# A nanobody against an Acetomicrobium radical SAM pair-associated protein

The starting design is a 122-residue nanobody that lays its CDR3 loop along a strand of the target, a radical SAM pair-associated protein from Acetomicrobium. All structures and binding outcomes here are computed predictions, and experiments might show something different.

Target sequence: MSYYKSTTVTFCNDGYLVCLHRLFYSQTAIFAAAYKFTGKNIVKIFPMDERSIGVLFKPKNGRTLTEVENDAQIFVNEVLDQQIRLNLEREFGHIRDVIVEYAFSPVKKNF

Starting nanobody: QVQLQESGGGLVQAGGSLRLSCAAAGRSVSDYDMGWFRQAPGKEREFVGTMDRSDGDTYYADSVKGRFIISRDNAKNTVYLQMNSLKPEDTAVYYCAAWGEDGINWLDPEYWGQGTQVTVSS

Co-folded model of the target and the binder:
Amino acid sequence: MSYYKSTTVTFCNDGYLVCLHRLFYSQTAIFAAAYKFTGKNIVKIFPMDERSIGVLFKPKNGRTLTEVENDAQIFVNEVLDQQIRLNLEREFGHIRDVIVEYAFSPVKKNF
Amino acid sequence: QVQLQESGGGLVQAGGSLRLSCAAAGRSVSDYDMGWFRQAPGKEREFVGTMDRSDGDTYYADSVKGRFIISRDNAKNTVYLQMNSLKPEDTAVYYCAAWGEDGINWLDPEYWGQGTQVTVSS
Repeated sequence: MSYYKSTTVTFCNDGYLVCLHRLFYSQTAIFAAAYKFTGKNIVKIFPMDERSIGVLFKPKNGRTLTEVENDAQIFVNEVLDQQIRLNLEREFGHIRDVIVEYAFSPVKKNF
Repeated sequence: QVQLQESGGGLVQAGGSLRLSCAAAGRSVSDYDMGWFRQAPGKEREFVGTMDRSDGDTYYADSVKGRFIISRDNAKNTVYLQMNSLKPEDTAVYYCAAWGEDGINWLDPEYWGQGTQVTVSS
């Protein structure tokens, strides 16, 4: 019943399924993280249900299930990192925009 | 590029069964991940299930798991949705869908059929 227990990695016959709760993880973060793993894994992103998105990891050419499991576990950390970046942008993005506007505005005198 | 045409929709009583067909043209169904979505009036389009092109593994929404079966006939270039134990809440327009070159995003299919109406009466 804990909210931060909503991420699971489950063995399926041909790989590993990562279940990510939509309350905690946006599609933007999920795709940003998942694309880092498509070189070594077959990756599929699909709706599991109204509350969850699934990310399926299957082996590519010659990779073992142990290697795929390791990548799925690294992906869980990466998706969290991507979501934290999005949350910070949402909270502090206007401050950054003000700082950028100030830094690049015409300057009447030397600073 | 693939063209998809659904058929087999209609009116059926609760508890009944119905099989939808999705005929493909232009390319072989074996070149695509194939799947089904549905949309009830006034609701968002809802995932029903998919079939992975490489191994034929199927994945279903929880609401239909155990009642619906996706199958493929490569000789007829057709994908099927066998719907069993139908309930009134299964009433919707059913869409055949396909995913081609990206392969990662089953949330947003690249190709859609026109849809076929399924109505389940109580």

Residues are numbered sequentially along each chain, without an antibody scheme. In CDR3, the binder's Ile104, Trp106 and Leu107 form backbone hydrogen bonds with target Ile45, while their side chains cover a largely hydrophobic surface. In CDR2, binder Tyr59 rests against target Phe46 and Leu56, and binder Asp52, Asp55 and Asp57 form salt bridges with target Lys58.

Each round tests one replacement in the binder against the reference, the best design so far.

## CDR3 and the hydrophobic surface

True or false: I104Q strengthens predicted binding to the target? False; predicted binding gets far weaker. Binder Ile104 nestles against target Tyr35, Val43 and Ile45, whereas the glutamine variant has no reliable placement. A polar amide probably gives up its hydrogen bonds to water for little return among these side chains.

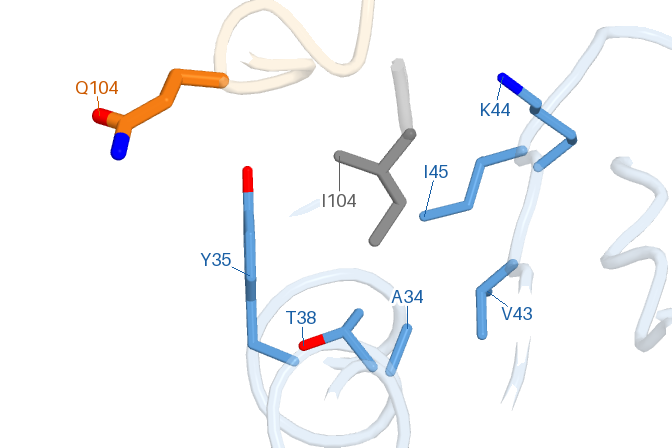
I104Q laid onto the earlier design's pose, with the old side chain gray, the new one orange and target residues, including Tyr35, Val43 and Ile45, blue. In every panel, a dashed line is a polar contact in that particular model; the discussion ignores those that don't recur across predictions.

What is the verdict on L107G: tighter, looser or the same? Far looser, in the prediction. Binder Leu107 touches target Gln27, Phe31, Ile45, Phe46 and Pro47, spanning helix and strand. With glycine, no convincing complex emerges. Removing the side chain presumably uncovers this patch and may also make the loop more flexible.

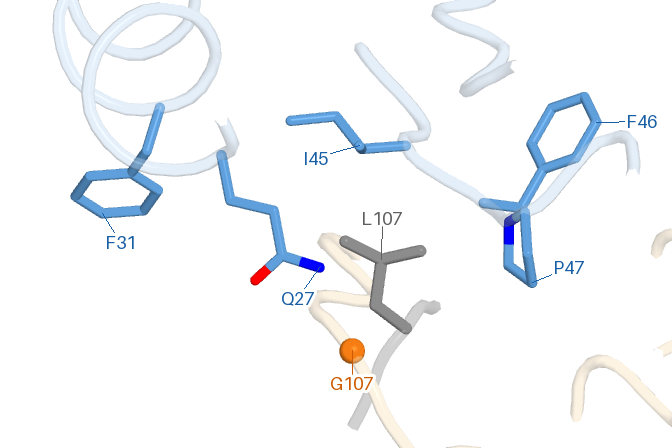
L107G beside target Gln27, Phe31, Ile45, Phe46 and Pro47.

Is the L107T variant expected to keep, gain or lose binding? It is likely to lose a great deal. Leucine's contacts around target Phe31 and Phe46 again give way to an uncertain pose. Threonine is shorter, partly polar and branched near the backbone, so this result and the glycine one together suggest a need for leucine's nonpolar reach.

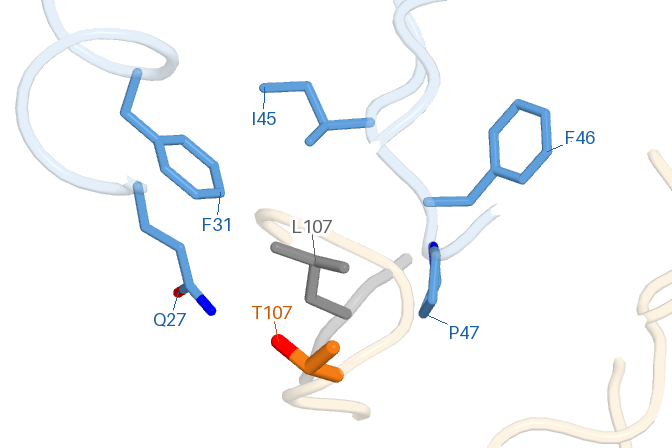
L107T laid onto the earlier design's pose, near target Phe31, Ile45, Phe46 and Pro47.

Does I104L weaken the modelled interaction? Yes, severely. Leucine matches isoleucine in size and hydrophobicity, yet the fit against target Tyr35, Val43 and Ile45 is replaced by no dependable arrangement. The branch point moves one carbon outward, which suggests that this site is sensitive to shape as well as greasiness.

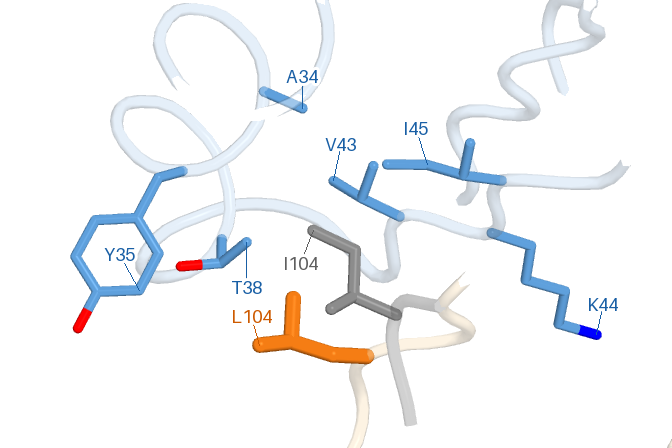
I104L among target Tyr35, Thr38, Val43 and Ile45.

With N105Y, would the binder be expected to hold the target more firmly? No, much less firmly. Binder Asn105 lies against target Phe31. Tyrosine could in principle stack on that ring, but the variant cannot be placed with confidence. The larger side chain may crowd the site or disturb the loop.

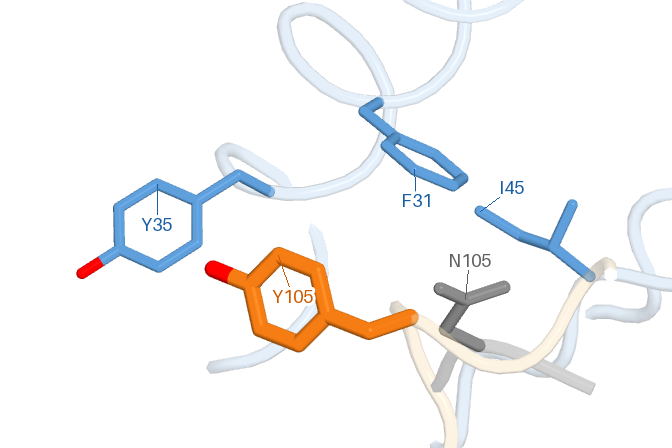
N105Y near target Phe31, Tyr35 and Ile45.

## Around the target's Lys44 to Phe46 strand

Is Y59M a favourable change for predicted binding? No, it is strongly unfavourable. Binder Tyr59 leans on target Phe46 and Leu56, and methionine leaves the binding mode unresolved. A flexible hydrophobic chain seems a poor substitute for a broad, rigid ring. The starting design is still the reference.

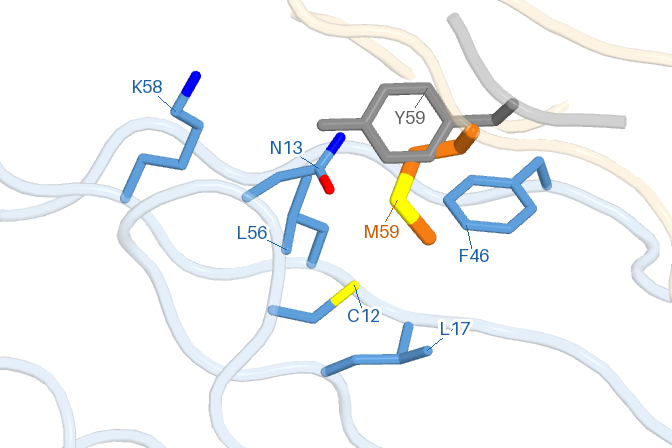
Y59M near target Phe46, Leu56 and Lys58.

True or false: G103D strengthens computed binding? True, computed binding improves, and this variant becomes the reference. Binder Asp103 keeps the backbone hydrogen bond that glycine makes to target Lys44. Nearby, binder Ile104 gains contact with target Thr38, while binder Leu107 loses target Gln27. Aspartate may restrain the loop or complement the lysine's positive charge, although no salt bridge between them appears.

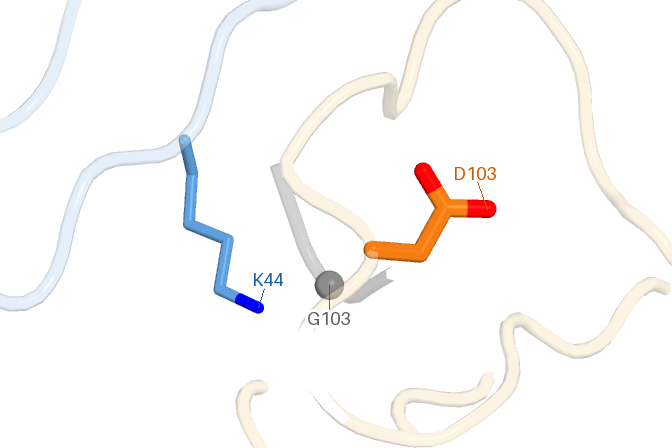
G103D beside target Lys44.

## CDR3 at the target's Phe31

Does N105V make predicted binding tighter, looser or the same? Much looser. Asparagine's contact with target Phe31 gives way to a complex too uncertain to interpret. Since tyrosine also fares badly, a more hydrophobic residue is evidently not enough here. Asparagine may support a loop conformation that both replacements disfavour.

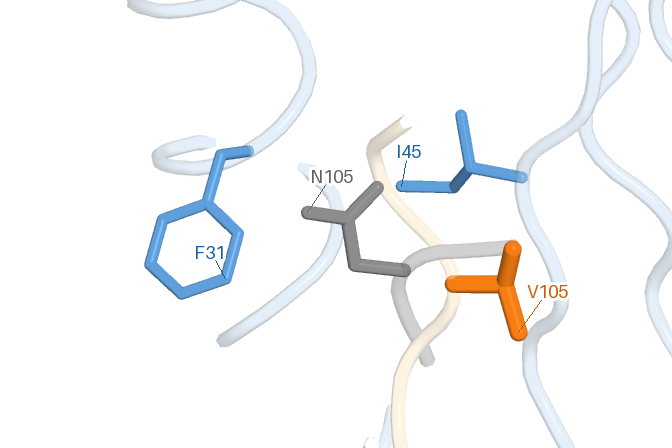
N105V beside target Phe31 and Ile45.

With binder Asp103 in place, should L107G keep, gain or lose binding? It is again predicted to lose heavily. In this reference the leucine covers target Phe31, Ile45, Phe46 and Pro47, and without it the nanobody finds no settled position. The benefit of aspartate apparently cannot make up for that hydrophobic contact.

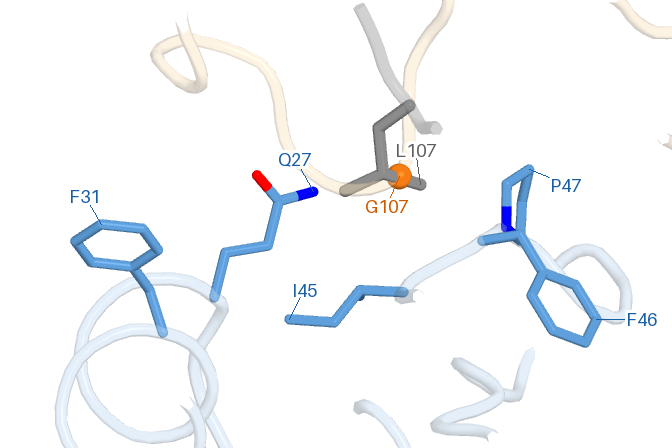
L107G with target Gln27, Phe31, Ile45, Phe46 and Pro47.

## CDR2 and the charged patch

Does D52Y weaken the predicted interaction? Yes, by a wide margin. Binder Asp52 pairs with target Lys58, whereas the tyrosine variant yields no trustworthy pose. The replacement removes a negative charge and adds a bulky ring near the target's lysines. Either could matter, and this round cannot separate them.

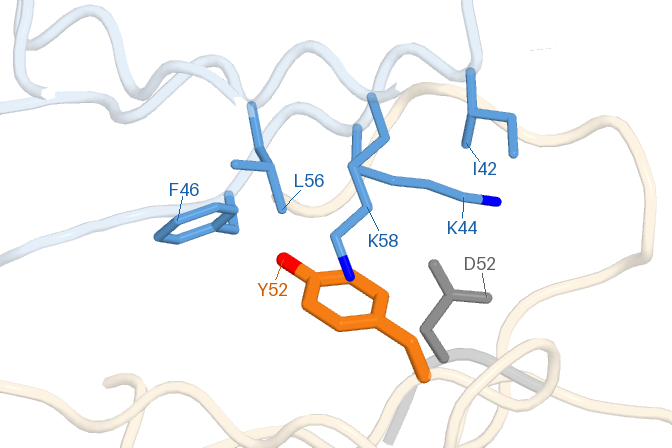
D52Y near target Lys44, Phe46, Leu56 and Lys58.

Would D57R give the binder a firmer hold in the model? No, a less firm one. Binder Asp57 forms a salt bridge with target Lys58 but sits close to the like-charged target Asp14. Arginine bridges to Asp14 instead and keeps the contact with target Asn13, while binder Leu107 regains target Gln27. The exchange looks attractive, so the contacts alone do not explain the loss. Perhaps a positive charge near Lys58 costs more than the new pairing returns.

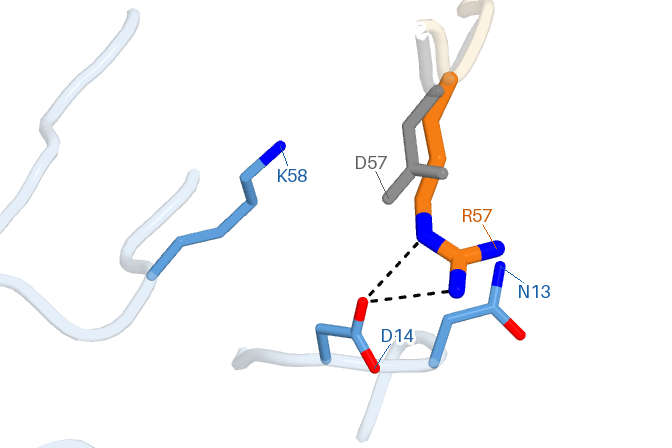
D57R with target Asn13, Asp14 and Lys58.

Is S54R predicted to be favourable for binding? Yes, and it joins G103D in the reference. Binder Ser54 has no consistent contact with the target, whereas arginine reaches target Ile42. Arginine's long carbon stem can lie against a hydrophobic side chain while its charged tip stays in water, which plausibly accounts for the gain.

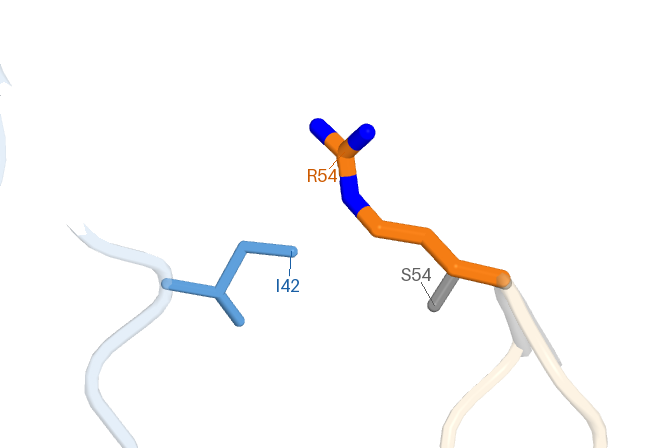
S54R beside target Ile42.

True or false: D52E strengthens modelled binding? True, and it is carried forward with G103D and S54R. Aspartate's salt bridge to target Lys58 disappears, and glutamate only grazes target Lys44, so the contacts do not explain the improvement. That particular bridge appears dispensable. The earlier loss with tyrosine more likely reflects its bulk or the missing negative charge.

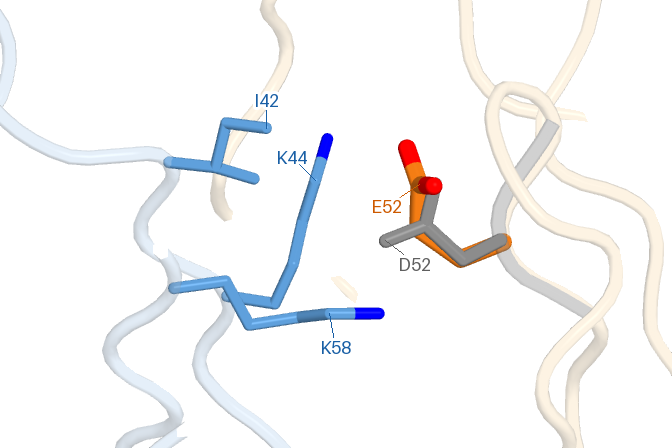
D52E near target Ile42, Lys44 and Lys58.

## CDR3 along the strand edge

What is the predicted verdict on the reversal D103G: tighter, looser or the same? Far looser, so aspartate stays. The backbone hydrogen bond to target Lys44 survives, but binder Ile104 loses target Phe31, and binder Leu107 no longer rests on target Ile45. Binder Asp57 also ceases to sit near target Asp14. These scattered changes fit the idea that aspartate helps position the loop better than flexible glycine does.

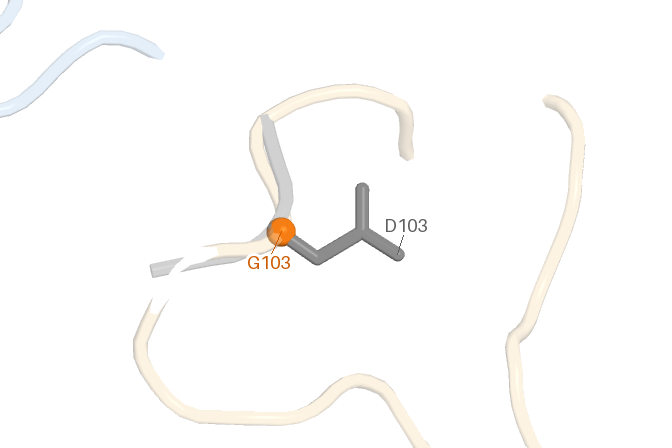
D103G, with no target residue close enough to be drawn.

Is I104D expected to keep, gain or lose binding? It is likely to lose badly. In the current reference, binder Ile104 contacts target Phe31, Tyr35, Thr38, Val43 and Ile45. The aspartate variant has no credible docked position, probably because burying a charge in such nonpolar surroundings is costly.

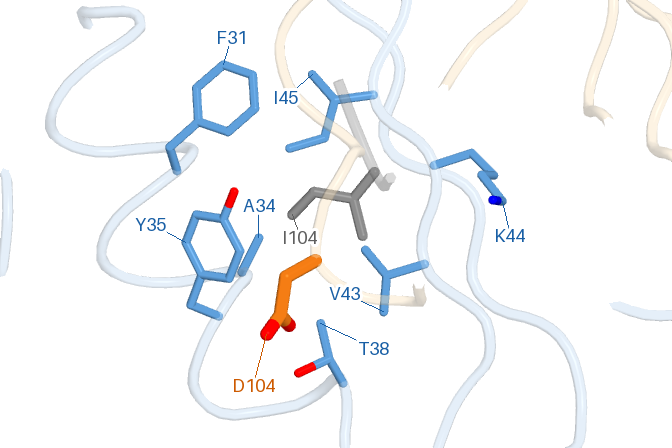
I104D laid onto the earlier design's pose, among target Phe31, Tyr35, Thr38, Val43 and Ile45.

Does I104V weaken the computed interaction? Yes, though not drastically. Valine keeps the backbone hydrogen bond with target Ile45 and still touches target Tyr35, Val43 and Ile45, but it misses Phe31 and Thr38. Elsewhere, target Lys44 gains a salt bridge with binder Asp103 and contact with binder Glu52, while binder Leu107 loses target Gln27. Sharing isoleucine's branching may preserve the pose, with the missing carbon leaving the site underfilled.

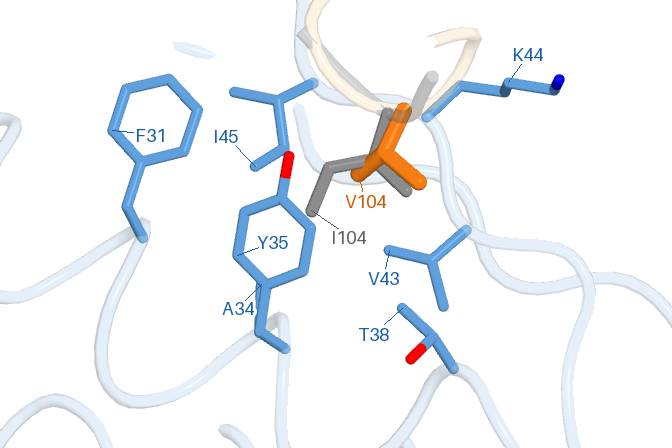
I104V among target Phe31, Tyr35, Thr38, Val43 and Ile45.

Would a binder carrying W106F be predicted to hold on more firmly? No, far less firmly. Like tryptophan, phenylalanine lies against target Lys44 and Phe46 and keeps the backbone hydrogen bond with target Ile45. However, binder Asp103 loses its backbone hydrogen bond to Lys44. The smaller ring may support the loop less well, though the contacts only partly explain so large a drop.

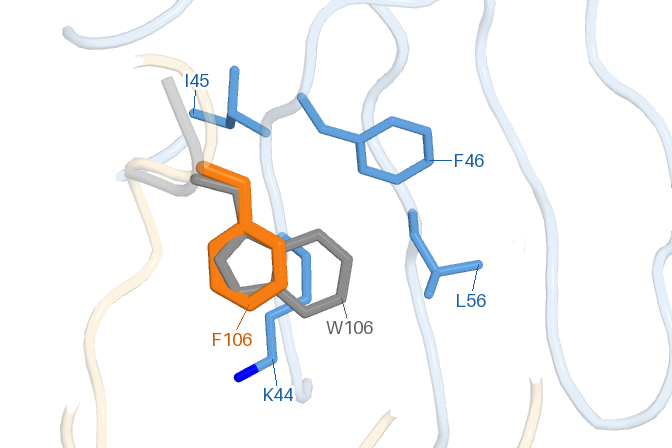
W106F beside target Lys44, Ile45, Phe46 and Leu56.

## CDR2 at the target's Phe46 and Leu56

Is Y59S a favourable replacement for predicted binding? No, it is highly unfavourable, and the reference stands. Binder Tyr59 now hydrogen bonds to target Lys58 as well as touching target Phe46 and Leu56. With serine, the pose becomes uncertain. Serine keeps a hydroxyl but lacks the ring and its reach, so, as with methionine, the missing aromatic scaffold is a likely cause.

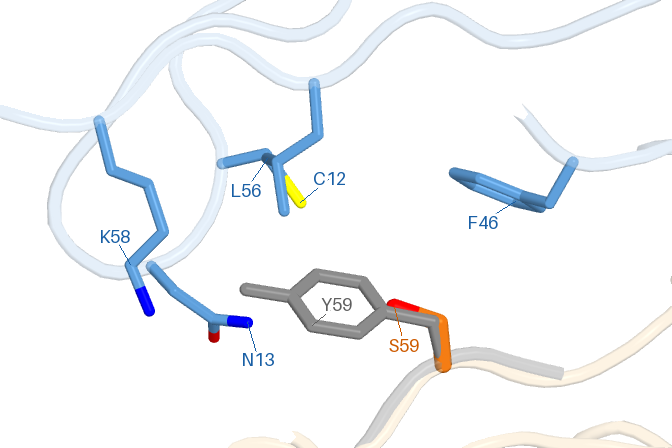
Y59S laid onto the earlier design's pose, near target Phe46, Leu56 and Lys58.

## The whole interface

The best design overall carries S54R, D52E and G103D. It is predicted to bind far better than the starting nanobody, and its interface is modelled with confidence.

Final nanobody: QVQLQESGGGLVQAGGSLRLSCAAAGRSVSDYDMGWFRQAPGKEREFVGTMERRDGDTYYADSVKGRFIISRDNAKNTVYLQMNSLKPEDTAVYYCAAWGEDDINWLDPEYWGQGTQVTVSS

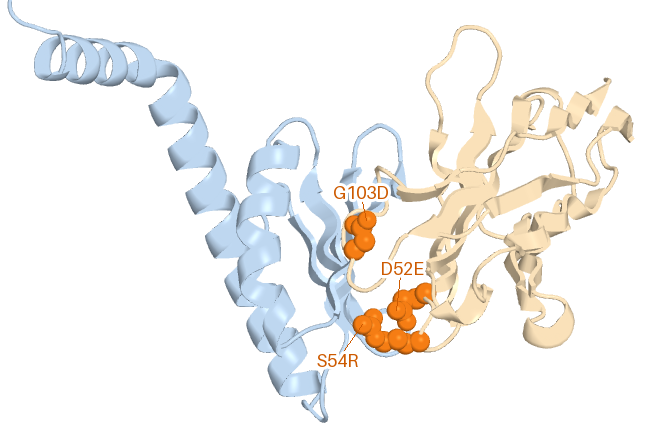
The whole final complex, with the target pale blue, the binder pale orange and the side chains that differ from the start as orange spheres.

The predictions favour a CDR3 that pairs its backbone with target Ile45 and fits closely against the surrounding hydrophobic surface. On the binder, that means isoleucine at 104, for both its branching and its length, tryptophan's large ring at 106 and leucine's nonpolar reach at 107. Aspartate at 103 and asparagine at 105 are also preferred, possibly because they shape the loop.

In CDR2, the predictions favour tyrosine at 59 against target Phe46 and Leu56, arginine at 54 reaching target Ile42, glutamate at 52, and aspartate at 57 facing target Lys58. The salt bridges from binder Asp33 to target Lys44 and from binder Asp55 to target Lys58 persist, but no round tests them.

The changes to avoid, by these predictions, are polar or shorter side chains at binder positions 104 and 107, glycine at 103, tyrosine or valine at 105, a bulky ring at 52, a positive charge at 57 and loss of the ring at 59. Even conservative replacements such as I104L and W106F carry a large predicted cost, so this surface appears to need a close match in shape as well as hydrophobicity.